A binder for this site has to reconcile two kinds of chemistry: loops crowded with charged and polar side chains, and neighbouring helices that expose leucine and alanine. Covering the nonpolar groups releases water, but every polar group buried along with them needs a new partner. The target is a protein-tyrosine phosphatase family protein from Streptosporangiales, and the design is a 91-residue minibinder.

Target sequence: MGSPSPPSSITAGNGTLSTYRRPRLKALPGLRDSGVTHVVTLLSQQEGARQLGSAVKAAGLEWTWIPLPNAGPPSPEHDHHLGASLMQLAGILRDGGHILLHCSAGIHRTGMFTYALLRFTGMTAADATSSLQQVSADFLANVGDDRLTWANRLYATWRG

Starting design: SLKEKEAFIASFSEEEKAKRFKEMMELFNEMAKEDPELKEKFLSFSPEERRKAMINMMTIYLQDKKNGYEPSLEDFEDIAELGLYGAQLPD

Folding the sequences together gives this model.
Amino acid sequence: MGSPSPPSSITAGNGTLSTYRRPRLKALPGLRDSGVTHVVTLLSQQEGARQLGSAVKAAGLEWTWIPLPNAGPPSPEHDHHLGASLMQLAGILRDGGHILLHCSAGIHRTGMFTYALLRFTGMTAADATSSLQQVSADFLANVGDDRLTWANRLYATWRG
Amino acid sequence: SLKEKEAFIASFSEEEKAKRFKEMMELFNEMAKEDPELKEKFLSFSPEERRKAMINMMTIYLQDKKNGYEPSLEDFEDIAELGLYGAQLPD
């Protein structure tokens, strides 16, 4: 079996935000050795999130579970929880941590949450979109206006 | 829990379950050619562990398809790894 492509990375705060597909369990030690400190899983339980989380912790990595069962923007009743989670993750980046953020394919949910997290680190909308564009044009395009609008609204609401 | 995964699978029509199971088994068989260690691990499982692994894999596969995701063979190896790992964890 060939090795998967390495994660794409964005400098954010004083840390690193890497975006990825669902990692191979075999690859977790290599991710840790490359500098990843925290794995944030956007998978639902039906997608095996708890099992993956057990493997992440066994590999010596910190694990945060933020289930996003649908590819579209979350509904507003989740604003408090998601805002609190994003603030915690932004703190990890401020402190120099290296977050690996992933869903299944590493596209829609990962792109949306990457953008949201960059906003929560204090980036302008322009800087955050530029950061996604530098990963690839498809990465930004696949997020779509509805997800960008959701993230911008959540950040504006949370900031006050 | 295993009951929640079985209920999720049962929520699909019999026609869709049959189609997706056939697709999944084709991917599993192709993965087994490319990853003999994972195949050997699966074959070493008890009948109960094999059943749990299959339910785990099917649950993940169905959710991916429901989300519009088309797993490649490489993506399916991740599904299989996770399915097998989960089969050995306590409920």
């Amino acid at each position: 079996m060939g090795s998967p492509s390495p994660p794409s990375s964005i400098t954010a705060g004083n840390g690193t935000l890497s975006t990825y597909r669902r990692p191979r369990l075999k690859a977790l030690p290599g991710l840790r050795d490359s500098g990843v400190t925290h794995v944030v899983t956007l998978l639902s339980q039906q997608e095996g999130a708890r099992q993956l989380g057990s493997a992440v912790k066994a590999a010596g990595l910190e694990w945060t579970w933020i289930p996003l069962p649908n590819a579209g923007p979350p509904s507003p009743e989740h604003d408090h929880h998601l805002g609190a989670s994003l603030m915690q993750l932004a703190g990890i980046l401020r402190d120099g941590g290296h977050i690996l953020l992933h869903c299944s394919a590493g596209i829609h949910r990962t792109g949306m949450f990457t953008y949201a997290l960059l906003r929560f680190t204090g980036m302008t909308a322009a800087d955050a979109t530029s950061s996604l564009q530098q990963v690839s044009a498809d990465f930004l395009a696949n997020v779509g206006d509805d997800r960008l609008t959701w993230a911008n609204r959540l950040y504006a609401t949370w900031r006050g | 829990s295993l009951k929640e995964k079985e209920a999720f699978i049962a929520s699909f029509s019999e026609e869709e379950k049959a189609k997706r199971f056939k697709e999944m088994m084709e991917l599993f068989n192709e993965m087994a050619k490319e990853d003999p260690e994972l195949k050997e691990k699966f074959l070493s499982f008890s009948p109960e562990e094999r059943r749990k692994a299959m339910i785990n894999m099917m649950t993940i596969y169905l959710q991916d398809k429901k989300n519009g995701y088309e797993p490649s063979l490489e993506d399916f190896e991740d599904i299989a790894e996770l399915g097998l790992y989960g089969a050995q964890l306590p409920d």

All structures and binding outcomes here are computer predictions, and none is measured.

Round 1 makes the substitution S1M at the binder's N-terminus. The starting design has no reliable placement on the target, so Ser1 has no assignable contacts. The model says S1M leaves binding about the same. The binder still finds no definite position with Met1, and the starting design is kept.

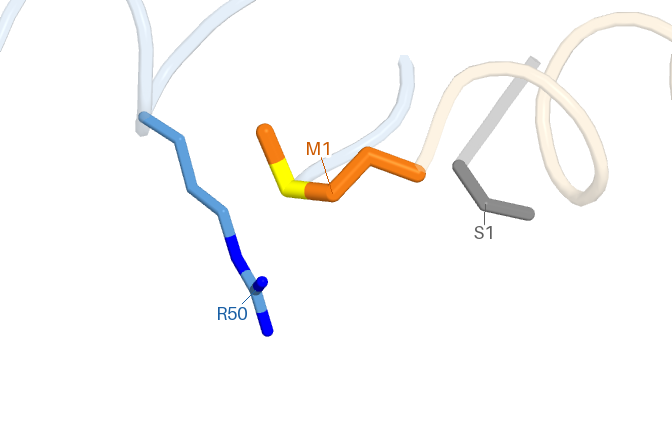
S1M and target Arg50, with the old side chain in gray, the new one in orange and the target in blue. Dashes in these pictures mark polar contacts in a single prediction; only those that persist from model to model count as bonds in the text.

Round 2 tries D64E in helix 4, where Asp64 likewise has no defined partner. With D64E, the binder is predicted to grip the target far better. It now docks, with Glu64 forming a salt bridge to target Arg22 and a hydrogen bond to Ser104, despite the like charge of target Glu47 nearby. The extra methylene probably lets the carboxylate reach both partners. This becomes the best design so far.

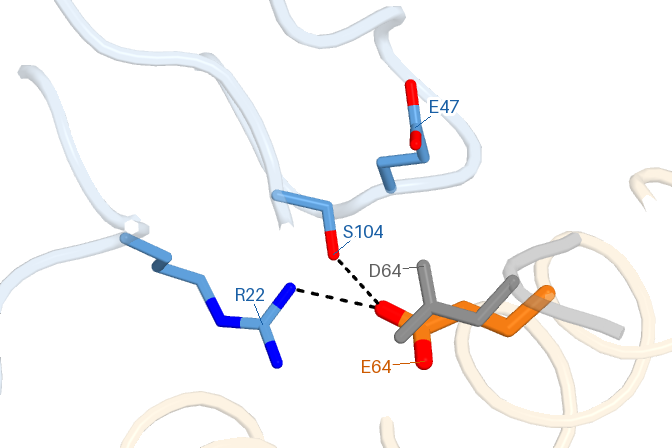
D64E with target Arg22, Glu47 and Ser104.

Round 3 brings us to Q63G+E64K in helix 4. Gln63 rests against target Gln46 and Glu47, while Glu64 holds Arg22 and Ser104. The pair badly hurts predicted binding and is dropped. Gly63 only grazes Gln46, and Lys64 keeps the Ser104 bond but loses the bridge to Arg22, which pairs with binder Asp78 and Glu81 instead. Charge reversal, lost packing and glycine's weak helix preference could all contribute, but this round cannot separate them.

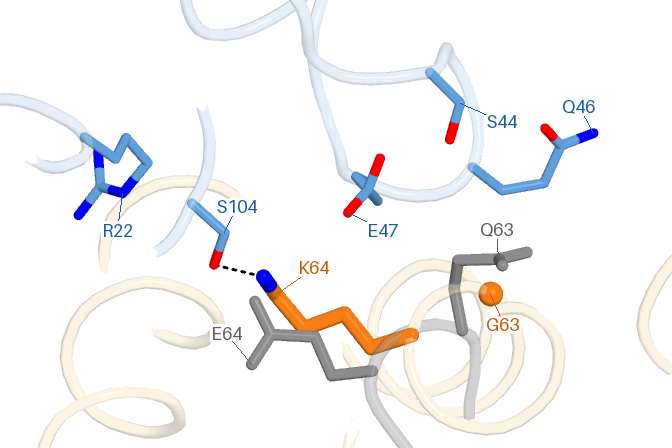
Q63G+E64K with target Arg22, Gln46, Glu47 and Ser104.

Round 4 tests Y85F in helix 5, where Tyr85 lies against target Leu25, Ser54 and Ala55. It is worth a look because removing one hydroxyl greatly impairs modelled binding. Phe85 retains Leu25 and Ala55 but loses Ser54, and a new hydrogen bond from binder Glu4 to target Gln45 does not compensate. The ring's polar tip appears to matter beside the serine, and Tyr85 stays.

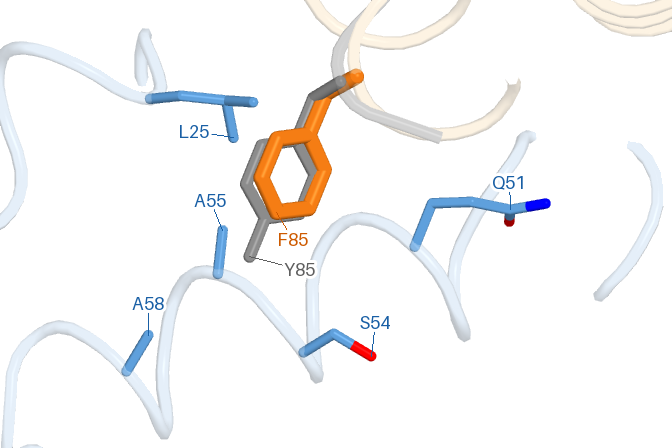
Y85F with target Leu25, Gln51, Ser54, Ala55 and Ala58.

Round 5 makes L82A in helix 5, where Leu82 nestles among target Leu25, Gly48, Gln51 and Leu52. Placed in the best design so far, it shifts predicted binding sharply for the worse. The binder no longer docks reliably, presumably because a methyl group cannot fill this largely nonpolar patch. Leu82 is retained.

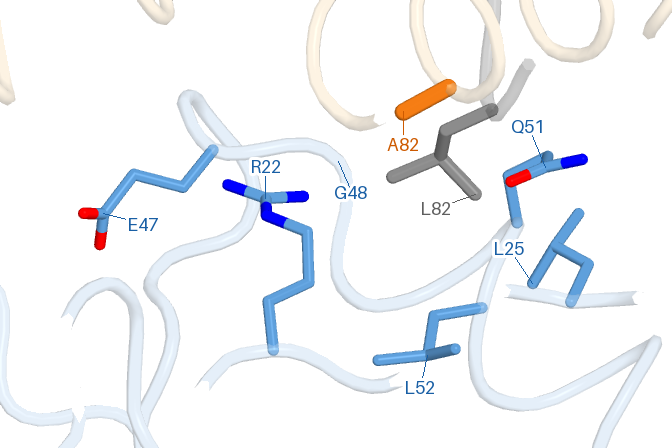
L82A with target Leu25, Gly48, Gln51 and Leu52.

Round 6 tries E4Q in helix 1, where Glu4 has no consistent target partner. The model says the interface is about as strong as before. Gln4 gains a hydrogen bond to target Gln45, which may do little more than replace a bond to water. The substitution is not carried forward.

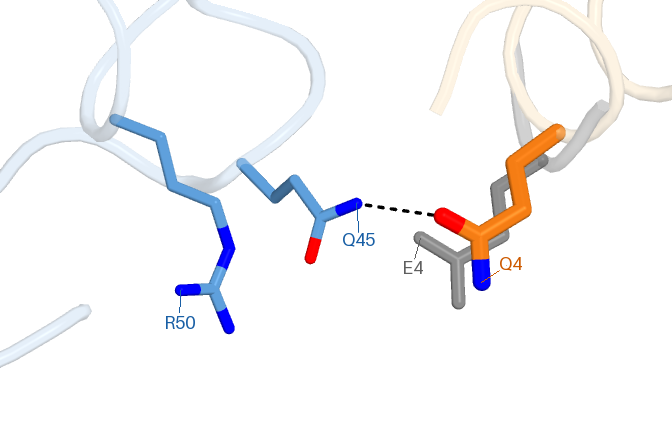
E4Q with target Gln45 and Arg50.

Round 7 applies E64Q to the glutamate linking target Arg22 and Ser104. With E64Q, the binder is expected to grip far worse, and it loses its defined position. Glutamine has nearly the same reach but no charge, which suggests that the salt bridge outweighs any repulsion from target Glu47. Glu64 stays.

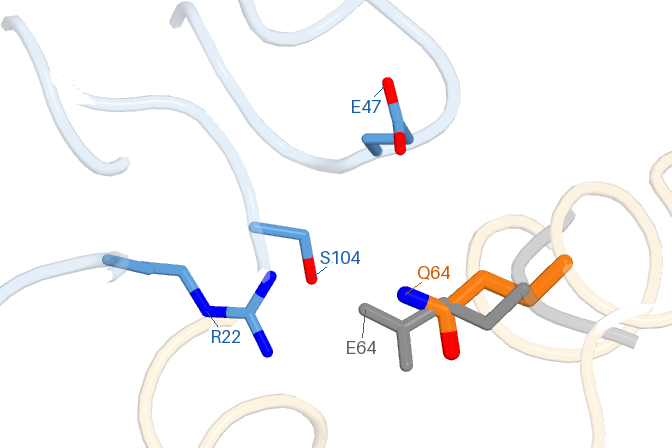
E64Q with target Arg22, Glu47 and Ser104.

Round 8 turns to T59Y in helix 4, where Thr59 sits against target Gln46. It severely hurts computed binding and is discarded. No dependable docked structure remains to show why, although an aromatic ring may be too large for the space that threonine occupies.

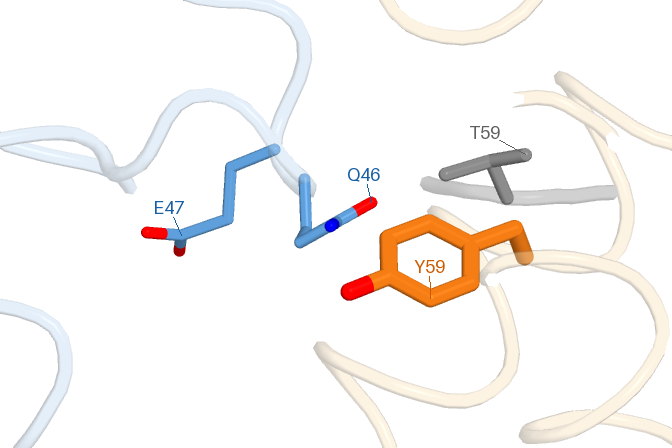
T59Y with target Gln46 and Glu47.

Round 9 tests A80V in helix 5, where Ala80 makes no lasting contact with the target. It merits attention because it impairs predicted binding even so. Val80 has no steady partner either, while neighbouring Glu81 stops resting on target Arg24. The contacts give no firm explanation, though a beta-branched side chain may disturb the helix. Ala80 is kept.

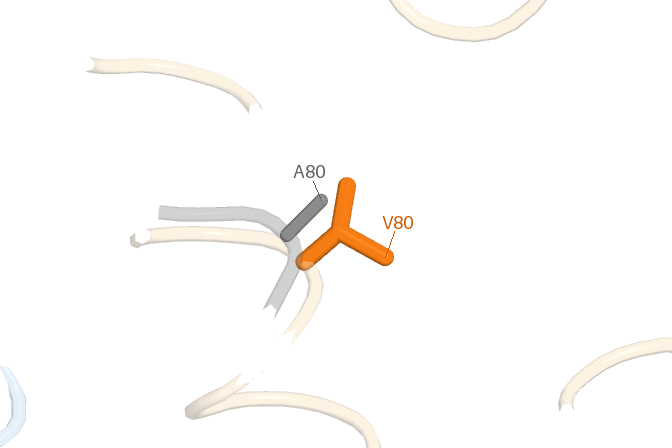
A80V, with no target residue close enough to be drawn.

Round 10 makes D75E in helix 5, where Asp75 forms a salt bridge with target Arg21. In the best design so far, it leaves predicted binding roughly where it was. Glu75 only brushes target Arg21 and Arg22, so this particular bridge seems to contribute little. The substitution is not adopted.

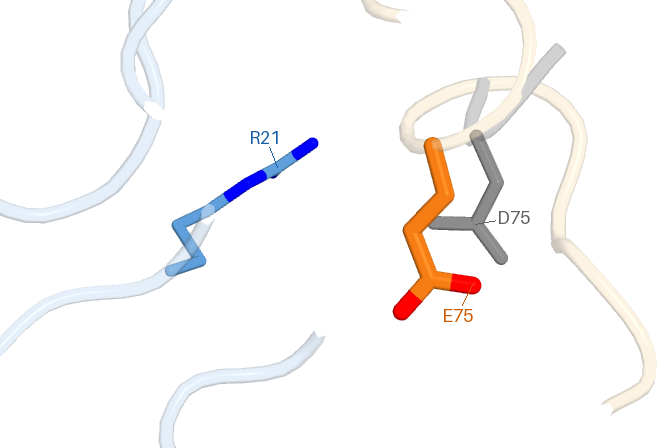
D75E with target Arg21.

Round 11 combines E34L+E64L. Glu34, in helix 2, lightly touches target Met1, and Glu64 engages target Arg22 and Ser104. The model says the pair greatly weakens the interface, leaving no reliable placement. Leucine can make neither polar interaction at position 64, a likely cause given round 7, although the effect of E34L is not isolated. Neither is kept.

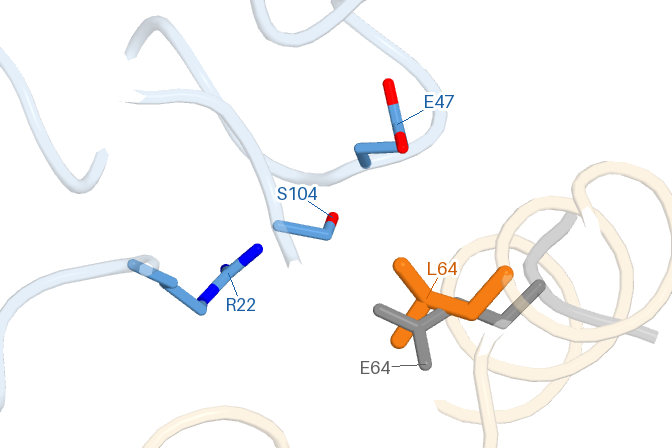
E64L with target Arg22, Glu47 and Ser104.

Round 12 tries L82F at the leucine seated among target Leu25, Gly48, Gln51 and Leu52. With L82F, the predicted grip is far worse, and the binder has no settled position. Since alanine also fares badly here, the patch probably selects for size and shape as well as hydrophobicity. Leu82 stays.

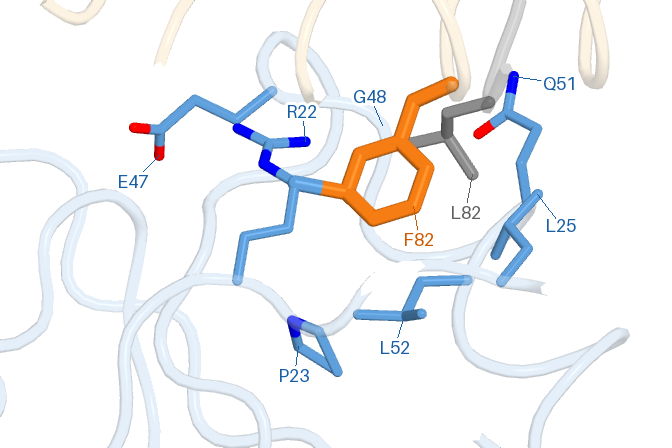
L82F with target Leu25, Gly48, Gln51 and Leu52.

Round 13 concerns K5A in helix 1, where Lys5 skims target Gln45 and Gln51. It helps predicted binding and joins D64E in the best design so far. Ala5 has no regular target contact, and binder Glu81 loses its packing against target Arg24 and its hydrogen bond to the Lys26 backbone, so the contacts do not explain the gain. Removing a positive charge near an arginine-rich surface is one possible reason.

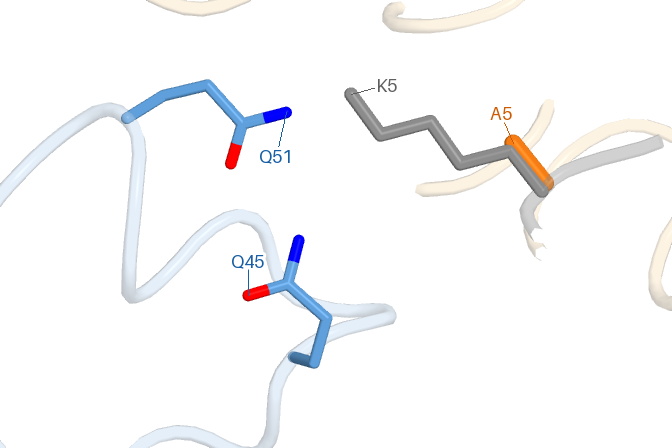
K5A with target Gln45 and Gln51.

Round 14 tests I79N in helix 5, where Ile79 just reaches target Arg22. It deserves a look because it strongly impairs modelled binding. Asn79 hydrogen bonds to Arg22, but the binder shifts. It gains contacts with target Arg21, Pro69 and Arg109, while binder Ile60 leaves Glu47 and Gly48, and Glu64 loses Ser104. The new arrangement apparently cannot repay those losses along helix 4, and Ile79 is retained.

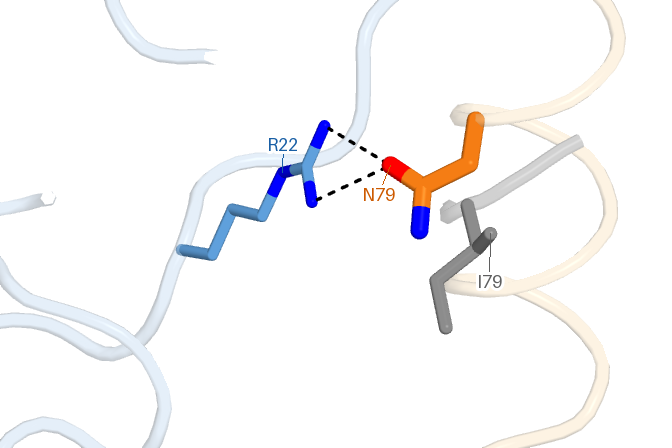
I79N with target Arg22.

Round 15 combines S1M+D78S. Ser1 has no stable partner, while Asp78, in helix 5, forms salt bridges with target Arg21 and Arg24. Added to the best design so far, the pair shifts predicted binding favorably, and both are carried forward. Met1 lies against target Gln51, and Ser78 both touches and hydrogen bonds to target Arg22. Binder Ile79 also settles against Arg22, while binder Asp35 and Glu74 bridge to Arg24 and Arg21 respectively. Those replacement bridges may make Asp78 dispensable. Neither substitution can take sole credit, since S1M is tested alone only in a binder that does not dock reliably.

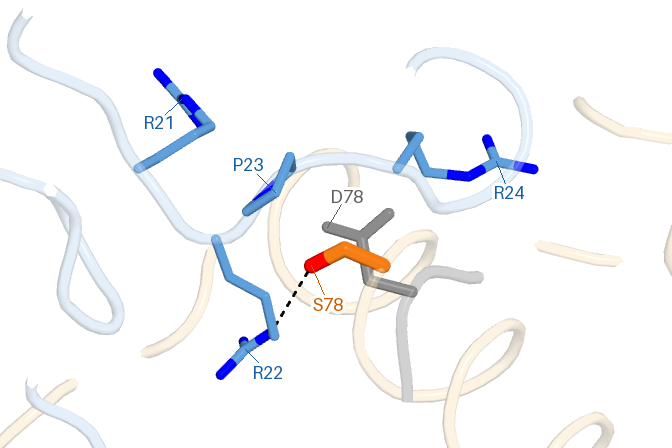
D78S with target Arg21, Arg22, Pro23 and Arg24.

Round 16 makes E77R in helix 5, where Glu77 lies along target Arg24 and forms a salt bridge with it. The model says E77R weakens the interface. Arg77 still touches Arg24 but now sets two positive charges together, the likely cause, and binder Tyr85 loses contact with target Gln51. Glu77 stays.

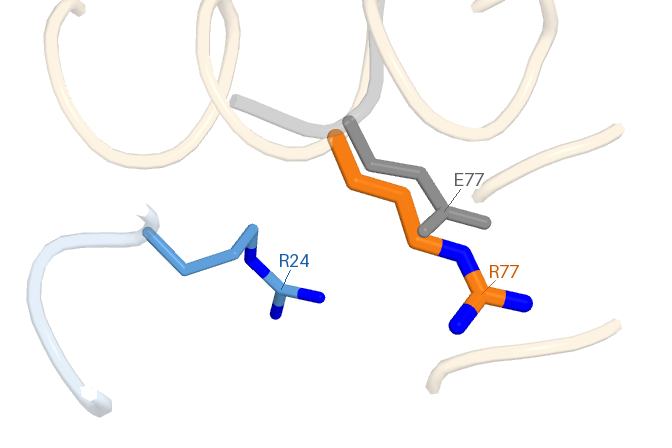
E77R with target Arg24.

The best design overall comes from round 15 and carries S1M+K5A+D64E+D78S. It is predicted to bind far better than the starting design, with a confidently modelled interface.

Final design: MLKEAEAFIASFSEEEKAKRFKEMMELFNEMAKEDPELKEKFLSFSPEERRKAMINMMTIYLQEKKNGYEPSLEDFESIAELGLYGAQLPD

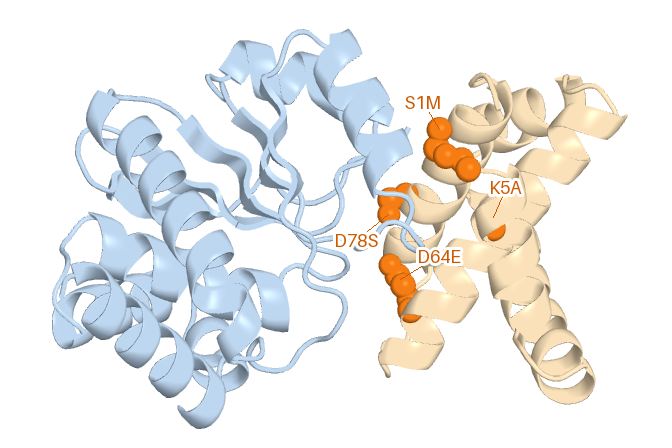
The whole final complex, with the target in pale blue, the binder in pale orange and the side chains that differ from the start as orange spheres.

The predictions favor a binder that presents helices 4 and 5 with closely matched side chains. Position 64 needs both the charge and the reach of glutamate to engage target Arg22 and Ser104. Position 82 suits leucine, fitted against target Leu25 and Leu52, and position 85 suits tyrosine, which hydrogen bonds to target Ser54 in the final design. Binder Thr59, Ile60 and Gln63 cover the target loop from Gln46 to Gly48, while Ser78 and Ile79 meet Arg22.

Around this core, the predictions favor acidic residues facing the target's arginines, such as Glu77 opposite Arg24, although the bridges made by Asp75 and Asp78 appear expendable. Alanine is preferred to lysine at position 5. The changes to avoid are shortening or neutralizing Glu64, placing positive charge beside the arginines, shrinking or enlarging Leu82, removing the Tyr85 hydroxyl, and adding bulk at position 59 or 80. An extra hydrogen bond is not enough reason to keep a substitution, particularly when, as with Asn79, the binder gives up established contacts as it forms.